# Editing a nanobody against an archaeal zinc ribbon protein

The target is a zinc ribbon domain-containing protein from Archaea.

Target sequence: MAKANKKIKYEVLNIMAAIELKQEMDLKHISEVIKGAEYKPESFEGLIYRPPWSYAVVVLRKDGKAICTNVKSMEEVEKVFGGFIEELKRAGVLKERKTCPSCGAILEEEDLVCLECGYVFPPPK

Starting nanobody, numbered sequentially rather than by an antibody scheme: QVQLQESGGGLVQPGGSLRLSCTASESIFSLNAMGWYRQISGKERELVARIEIRSGSTDYSDSVKGRFTITRDNTKNTVYLQMNSLKRGDTAVYYCNAERLIFGFRAHIWGQGTQVTVSS

Predicted starting complex, target first:
Amino acid sequence: MAKANKKIKYEVLNIMAAIELKQEMDLKHISEVIKGAEYKPESFEGLIYRPPWSYAVVVLRKDGKAICTNVKSMEEVEKVFGGFIEELKRAGVLKERKTCPSCGAILEEEDLVCLECGYVFPPPK
Amino acid sequence: QVQLQESGGGLVQPGGSLRLSCTASESIFSLNAMGWYRQISGKERELVARIEIRSGSTDYSDSVKGRFTITRDNTKNTVYLQMNSLKRGDTAVYYCNAERLIFGFRAHIWGQGTQVTVSS
């Protein structure tokens, strides 16, 4: 007779993370061109993306804000969002923008001051 | 395993004080900012207090200015929220938040939340 006194497992906390892409997103088009992306607005207002290598769930909104859940670490958050951004770039749905030379933040071409770190671009000549 | 660990929540009477703490499991020098947001039942999550890691600059919502103070201990990878003169309207789940850049985009990472209840 086997006694299965199941040992209490270490709890893994679900991390919720968000990212701001700072552009409008065509969710229907994205769902047509990115594998693992689903958009059914009658049922849910966001695009759902499931990376094939993780249990993470990414929800993308039209305004370019996205969240992810079912991640276990900040490292996994970075890999999930980084991978999603790479898919969006490969599909041609992220607009090109400049980066801050001080902190690497994505900025609009007309920005004169970095919104993340305060770096001031030299005026155009 | 916890990426952001909050503590210090609980039940307190109006006019009382609480101190929340949030410890990051990684060095906070890899982060742009840390802070606290709260979710009052039936409302959207809102900023309470934020501190930029590099500069030490702080930002507070108007509803808590003068009553709440955010500080940090870089050697412990911890931020604190000192909450004084608490009101019933401060009752909420308080979430620790960390900010970093991912491929140049601002990302937010959230703790699990700690309940603060202000009631007599």

Binding has not been measured; every structure and effect described here is a computed prediction.

## Trial 1: F105Y/R106K

Both edits are in the binder's CDR3. F105 rests against target I19, L21, I85 and I106, while R106 makes a backbone hydrogen bond with target E20 and a salt bridge with target E116.

The variant is predicted to bind better and becomes the template, the design that receives further edits. Y105 and K106 keep the same partners, and binder L101 loses its contact with target E116. An aromatic ring still faces hydrophobic residues and a positive charge still faces a glutamate, so the contacts neither explain the gain nor assign it to one edit.

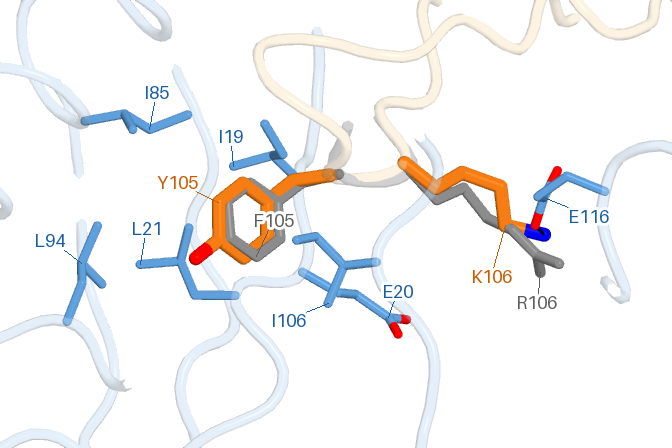
F105Y/R106K, with old side chains in gray, new ones in orange and target residues, including I19, L21, I85 and E116, in blue. These views use one predicted model apiece and draw its polar contacts as dashes; only those that persist from model to model count as bonds in the text.

## Trial 2: F103R

F103 in CDR3 lies along a target helix, touching G82, I85 and E86.

Predicted binding is improved, and the template now carries F103R/F105Y/R106K. R103 still touches target G82 and I85 and adds a salt bridge with E86. Arginine probably suits this mixed surface because its aliphatic stem covers the nonpolar part while its tip pairs with the acid.

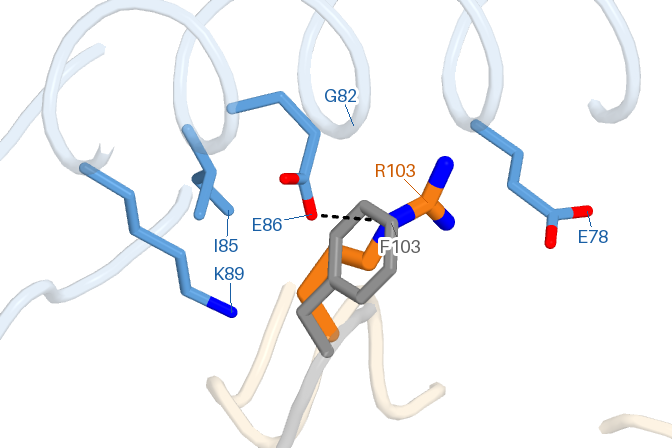
F103R beside target G82, I85 and E86.

## Trial 3: Y105R

The ring of binder Y105 sits among target I19, L21, I85 and I106.

The edit is predicted to be strongly deleterious and is dropped. No reliable binding pose emerges, so there are no new contacts to read. The likely cost is placing a charge among hydrophobic side chains while giving up the ring's packing.

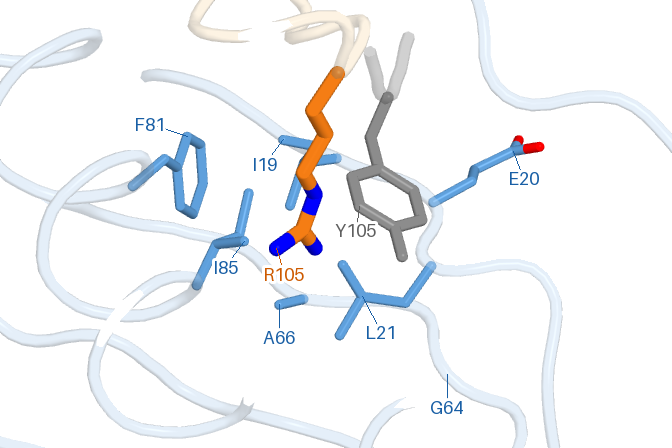
Y105R laid onto the template's pose, near target I19, L21, F81 and I85.

## Trial 4: Y105F/A107P

Binder Y105 contacts the hydrophobic cluster around target I19, and binder A107 touches I19 too.

This pair is predicted to bind far worse, and the template stands. The nanobody cannot be placed with confidence. Its residues 106 and 108 form backbone hydrogen bonds with a target strand, and a proline between them may distort that pairing, though this trial does not separate the edits.

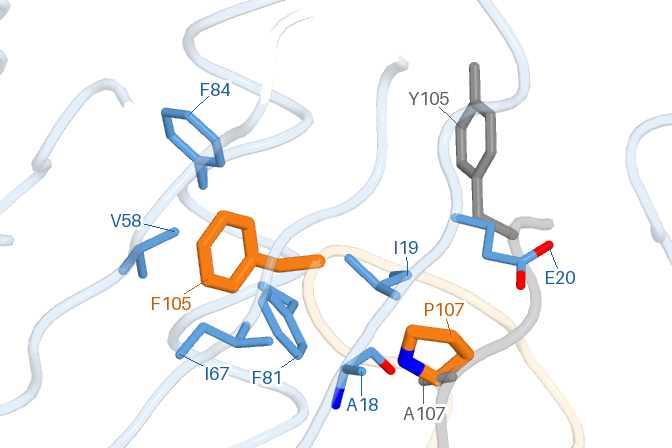
Y105F/A107P laid onto the template's pose, near target A18, I19 and E20.

## Trial 5: Y105F

This edit removes only the hydroxyl of binder Y105, whose side chain touches target I19, L21, I85 and I106.

Predicted binding is essentially unchanged, and the template keeps tyrosine. F105 retains those partners and also touches target R97. The hydroxyl appears dispensable, which points to proline as the problem in trial 4. It also hints that R106K supplied the gain in trial 1, although the background has since changed.

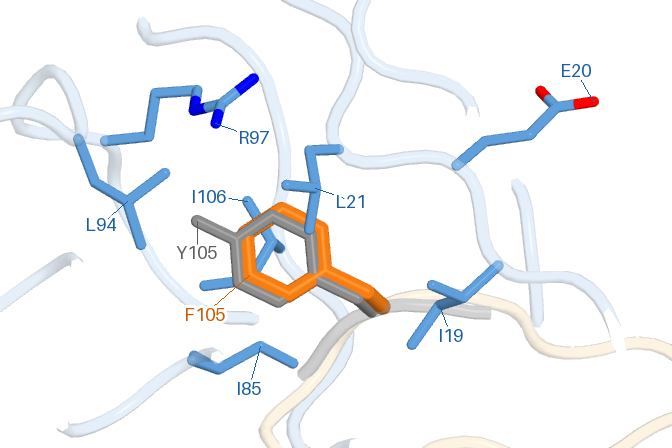
Y105F among target I19, L21, I85, R97 and I106.

## Trial 6: L31F/A107S

L31 in CDR1 only grazes target M74, and A107 in CDR3 rests on target I19.

Together the edits are predicted to be neutral, and neither is kept. F31 makes fuller contact with target M74, S107 stays against target I19, and binder H108 gains a hydrogen bond to target E20. Serine seems small enough to fit, but the added contacts bring no evident benefit, and opposing effects cannot be excluded.

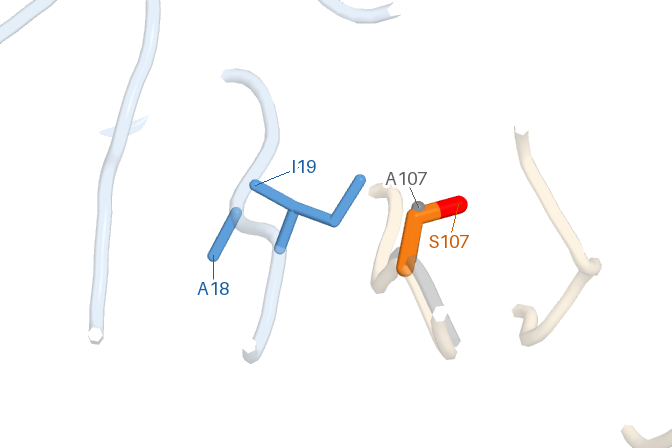
A107S next to target A18 and I19.

## Trial 7: L101V/K106H

In the template's CDR3, L101 touches target A105 and E116. Binder K106 pairs its backbone with target E20 and its charge with target E116.

Predicted binding is reduced, so the pair is set aside. The shorter V101 only brushes target G104, and H106 keeps the backbone bond but loses the salt bridge. Lost packing, lost charge pairing or both probably outweigh any relief from binder E99 no longer lying near the like-charged target E116.

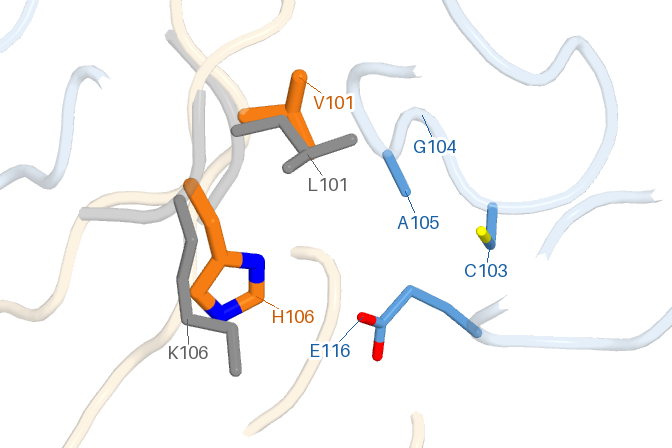
L101V/K106H with target C103, G104, A105 and E116.

## Trial 8: Y105F/A107N

Binder Y105 and A107 both lean on target I19, with Y105 also reaching target L21, I85 and I106.

The variant is predicted to bind much worse and is discarded. It yields no trustworthy pose. Since Y105F alone is neutral, A107N is the likely cause: asparagine may be too large and polar for a spot that accepts alanine and, apparently, serine.

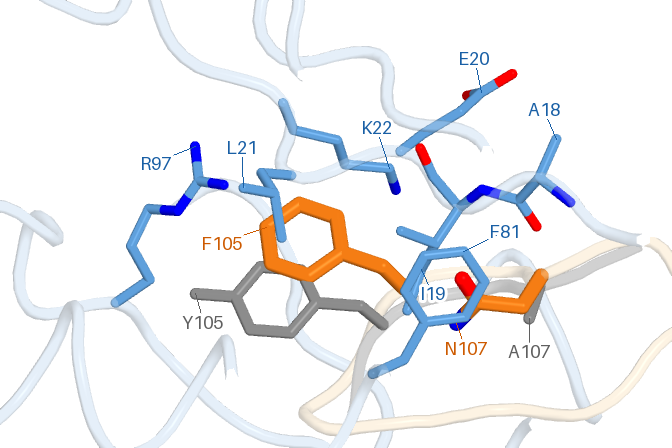
Y105F/A107N laid onto the template's pose, near target I19, E20, L21 and F81.

## Trial 9: Y105L

Leucine replaces the binder's aromatic contact with target I19, L21, I85 and I106.

Predicted binding is sharply reduced, and Y105 stays. The bound arrangement is too uncertain to interpret. With phenylalanine tolerated and leucine not, hydrophobicity alone seems insufficient; the site probably needs the reach and flat face of a ring.

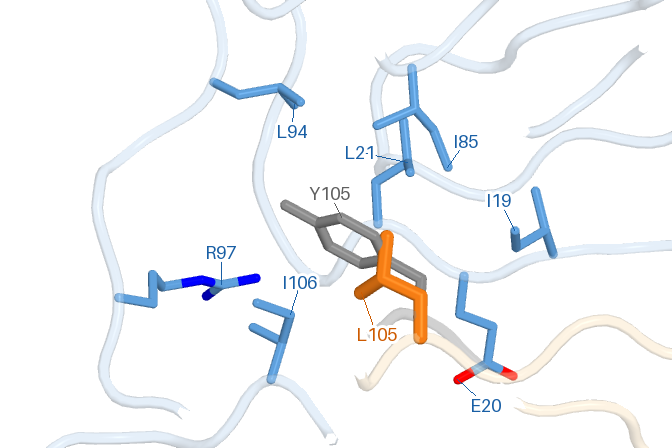
Y105L laid onto the template's pose, among target I19, L21, I85 and I106.

## Trial 10: G104M

G104 in the binder's CDR3 makes a backbone-to-backbone hydrogen bond with target I106.

Methionine here is predicted to be highly deleterious and is not adopted. No dependable complex is obtained. Glycine may allow a backbone turn, or a close approach to the target loop, that a long side chain prevents.

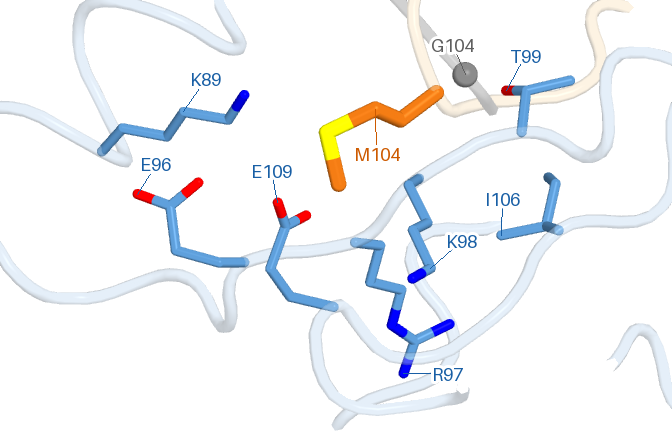
Binder edit G104M near target R97, K98, T99 and I106.

## Trial 11: I102M/Y105N

I102 in CDR3 sits between target strand residue I19 and helix residues V77, E78 and F81. Binder Y105 covers the adjoining hydrophobic cluster.

The double edit is predicted to bind far worse, leaving the template as it is. Its pose is unresolved. Asparagine removes the ring that position 105 appears to need, which could account for the loss by itself, so the effect of methionine remains unknown.

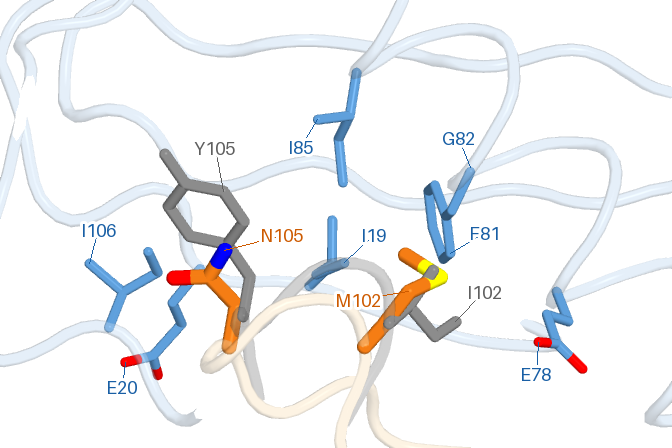
I102M/Y105N laid onto the template's pose, near target I19, E78, F81 and I85.

## Trial 12: I102G/Y105W

Binder I102, against target I19, V77, E78 and F81, loses its side chain. Binder Y105, against target I19, L21, I85 and I106, gets a larger ring system.

Predicted binding is greatly reduced, and both edits are dropped. The pose shifts: W105 now touches target I19, E78, F81, G82 and I85, and the binder backbone at 102, 104 and 105 hydrogen-bonds to target T99. Binder L101 and R103 lose contact with target A105 and G82, respectively. Tryptophan seems to move toward the space isoleucine vacates, giving new contacts that do not make up for the original fit.

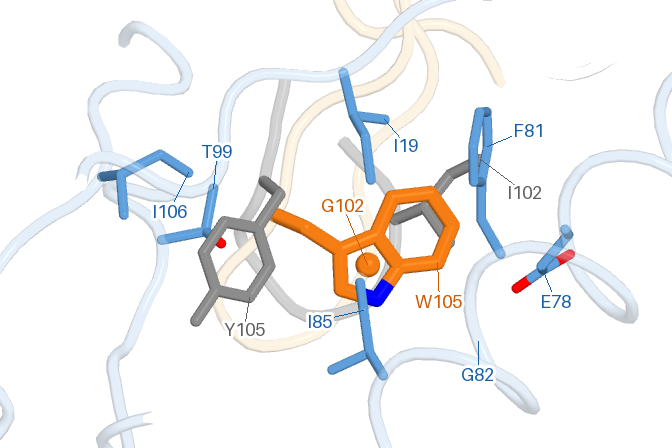
I102G/Y105W with target I19, E78, F81, I85 and T99.

## Trial 13: R103F/A107S

Binder R103 lies on target G82 and I85 and forms a salt bridge with E86. Binder A107 touches target I19.

The combination is predicted to be strongly deleterious and is not kept. F103 touches the same helix residues without the salt bridge, while S107 stays on target I19 and adds a hydrogen bond to the backbone of target A18. Reversing trial 2 probably contributes, but A107S was tolerated alongside L31F, and the contacts do not fully explain so large a drop.

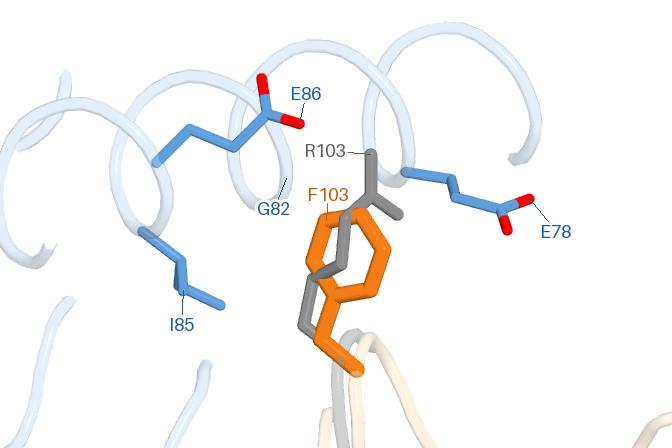
R103F beside target E78, G82, I85 and E86.

## Trial 14: R100W

R100 in CDR3 forms a salt bridge with target E78.

This variant is predicted to bind about as well as the template, which retains arginine. W100 lies against target M74, V77 and E78 and hydrogen-bonds to E78, while binder framework residue L4 loses contact with M74. The new packing plausibly offsets what is lost, suggesting that this stretch of helix accepts either kind of partner.

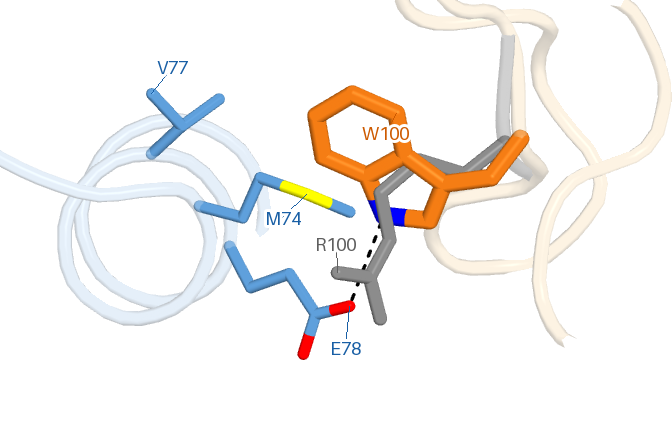
R100W against target M74, V77 and E78.

## Trial 15: R103Y/H108V

Binder R103 touches target G82 and I85 and pairs with the charge of E86. H108, also in CDR3, shares a backbone hydrogen bond with target A18.

The pair is predicted to bind worse and is left out. Y103 keeps the helix contacts but trades the salt bridge for a hydrogen bond to E86. V108 preserves the backbone bond, and binder L31 settles against target M74. A preference for positive charge at 103 would fit trials 2 and 13, though H108V may share responsibility.

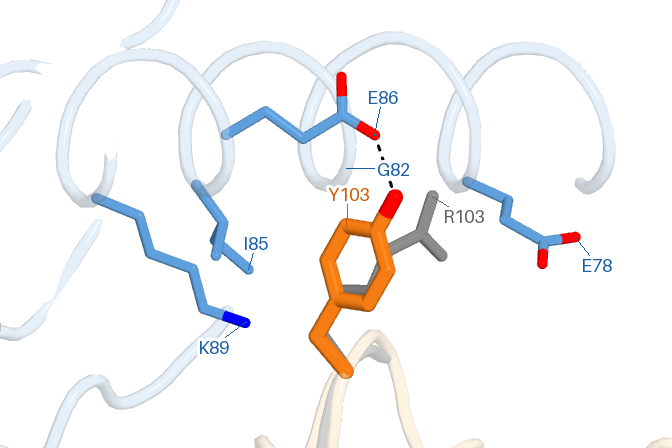
R103Y beside target G82, I85, E86 and K89.

## Trial 16: G104A/Y105N

Binder G104 bonds to the backbone of target I106, and binder Y105 touches that residue along with target I19, L21 and I85.

Predicted binding is severely reduced, and the template is retained. The variant has no well-defined placement. Both positions have proved sensitive to single edits, so the added methyl group, the missing ring or both could be responsible.

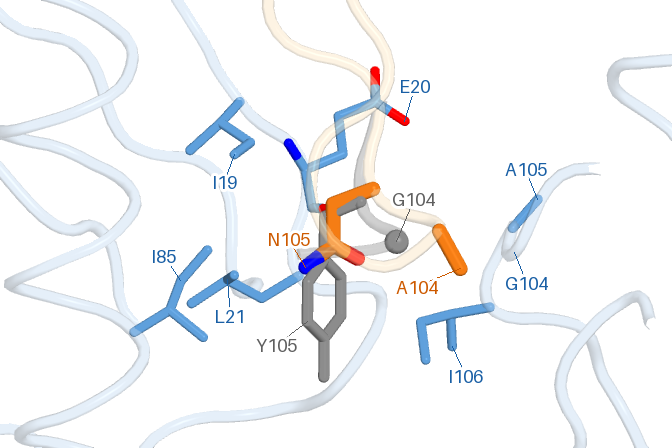
G104A/Y105N laid onto the template's pose, near target I19, L21, I85 and I106.

## Trial 17: E26N/I102Y

E26 in CDR1 touches target M74 and lies near the like-charged target E75. Binder I102 nestles against target I19, V77, E78 and F81.

These edits are predicted to be very deleterious and are not carried forward. No convincing pose is found. Removing a repulsive charge would be expected to do little harm, so crowding by tyrosine between the target's strand and helix is the likelier cause, although neither edit is tested alone.

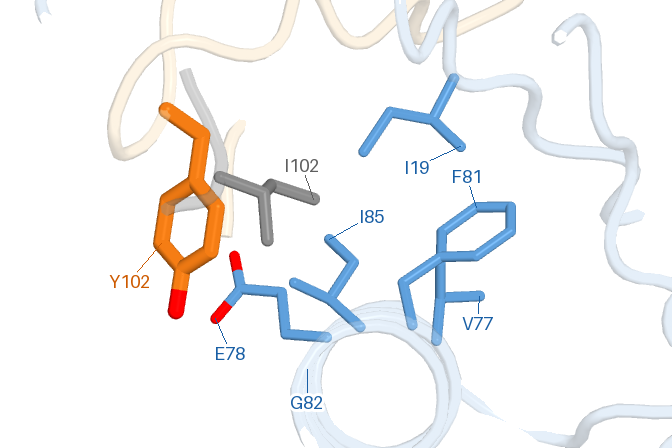
I102Y among target I19, V77, E78 and F81.

## The final design

The best design is the template from trial 2, F103R/F105Y/R106K. It is predicted to bind far better than the starting nanobody, with moderate confidence in the modelled interface.

Final sequence: QVQLQESGGGLVQPGGSLRLSCTASESIFSLNAMGWYRQISGKERELVARIEIRSGSTDYSDSVKGRFTITRDNTKNTVYLQMNSLKRGDTAVYYCNAERLIRGYKAHIWGQGTQVTVSS

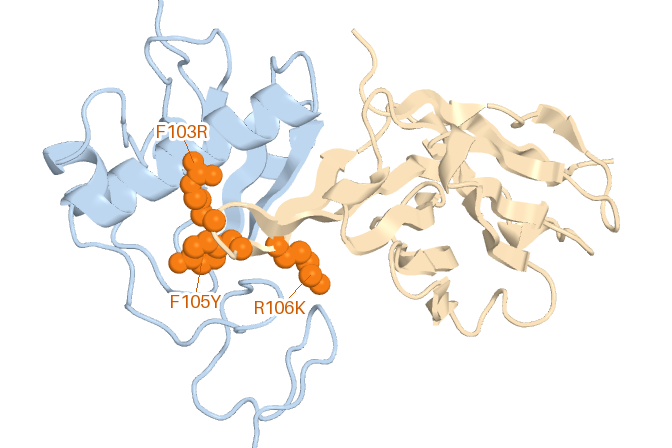
The whole final complex, with the target in pale blue, the binder in pale orange and side chains that differ from the start as orange spheres.

## What this target wants from a binder

The predictions favor a CDR3 that runs alongside the target's strand, with backbone hydrogen bonds from binder K106, H108 and framework W110 to target E20, A18 and M16. Within this stretch, position 107 is best kept small: alanine fits, serine is tolerated in one of its two pairings, and proline and asparagine appear disruptive. Glycine is favored at binder 104, where the backbone meets target I106.

At the hydrophobic center, the predictions favor tyrosine or phenylalanine at binder 105 and strongly disfavor leucine or arginine. Isoleucine is the safest choice at binder 102, although every replacement came with a second edit.

Around that center, they favor positive side chains facing the target's glutamates: most clearly arginine at 103 for target E86, and more tentatively lysine at 106 for target E116, with leucine retained at 101. Binder position 100 accepts arginine or tryptophan, and extra packing around target M74 brings no predicted gain. The main things to avoid are losing the ring at 105, adding bulk at 104 or 107, and giving up the salt bridges at 103 and 106.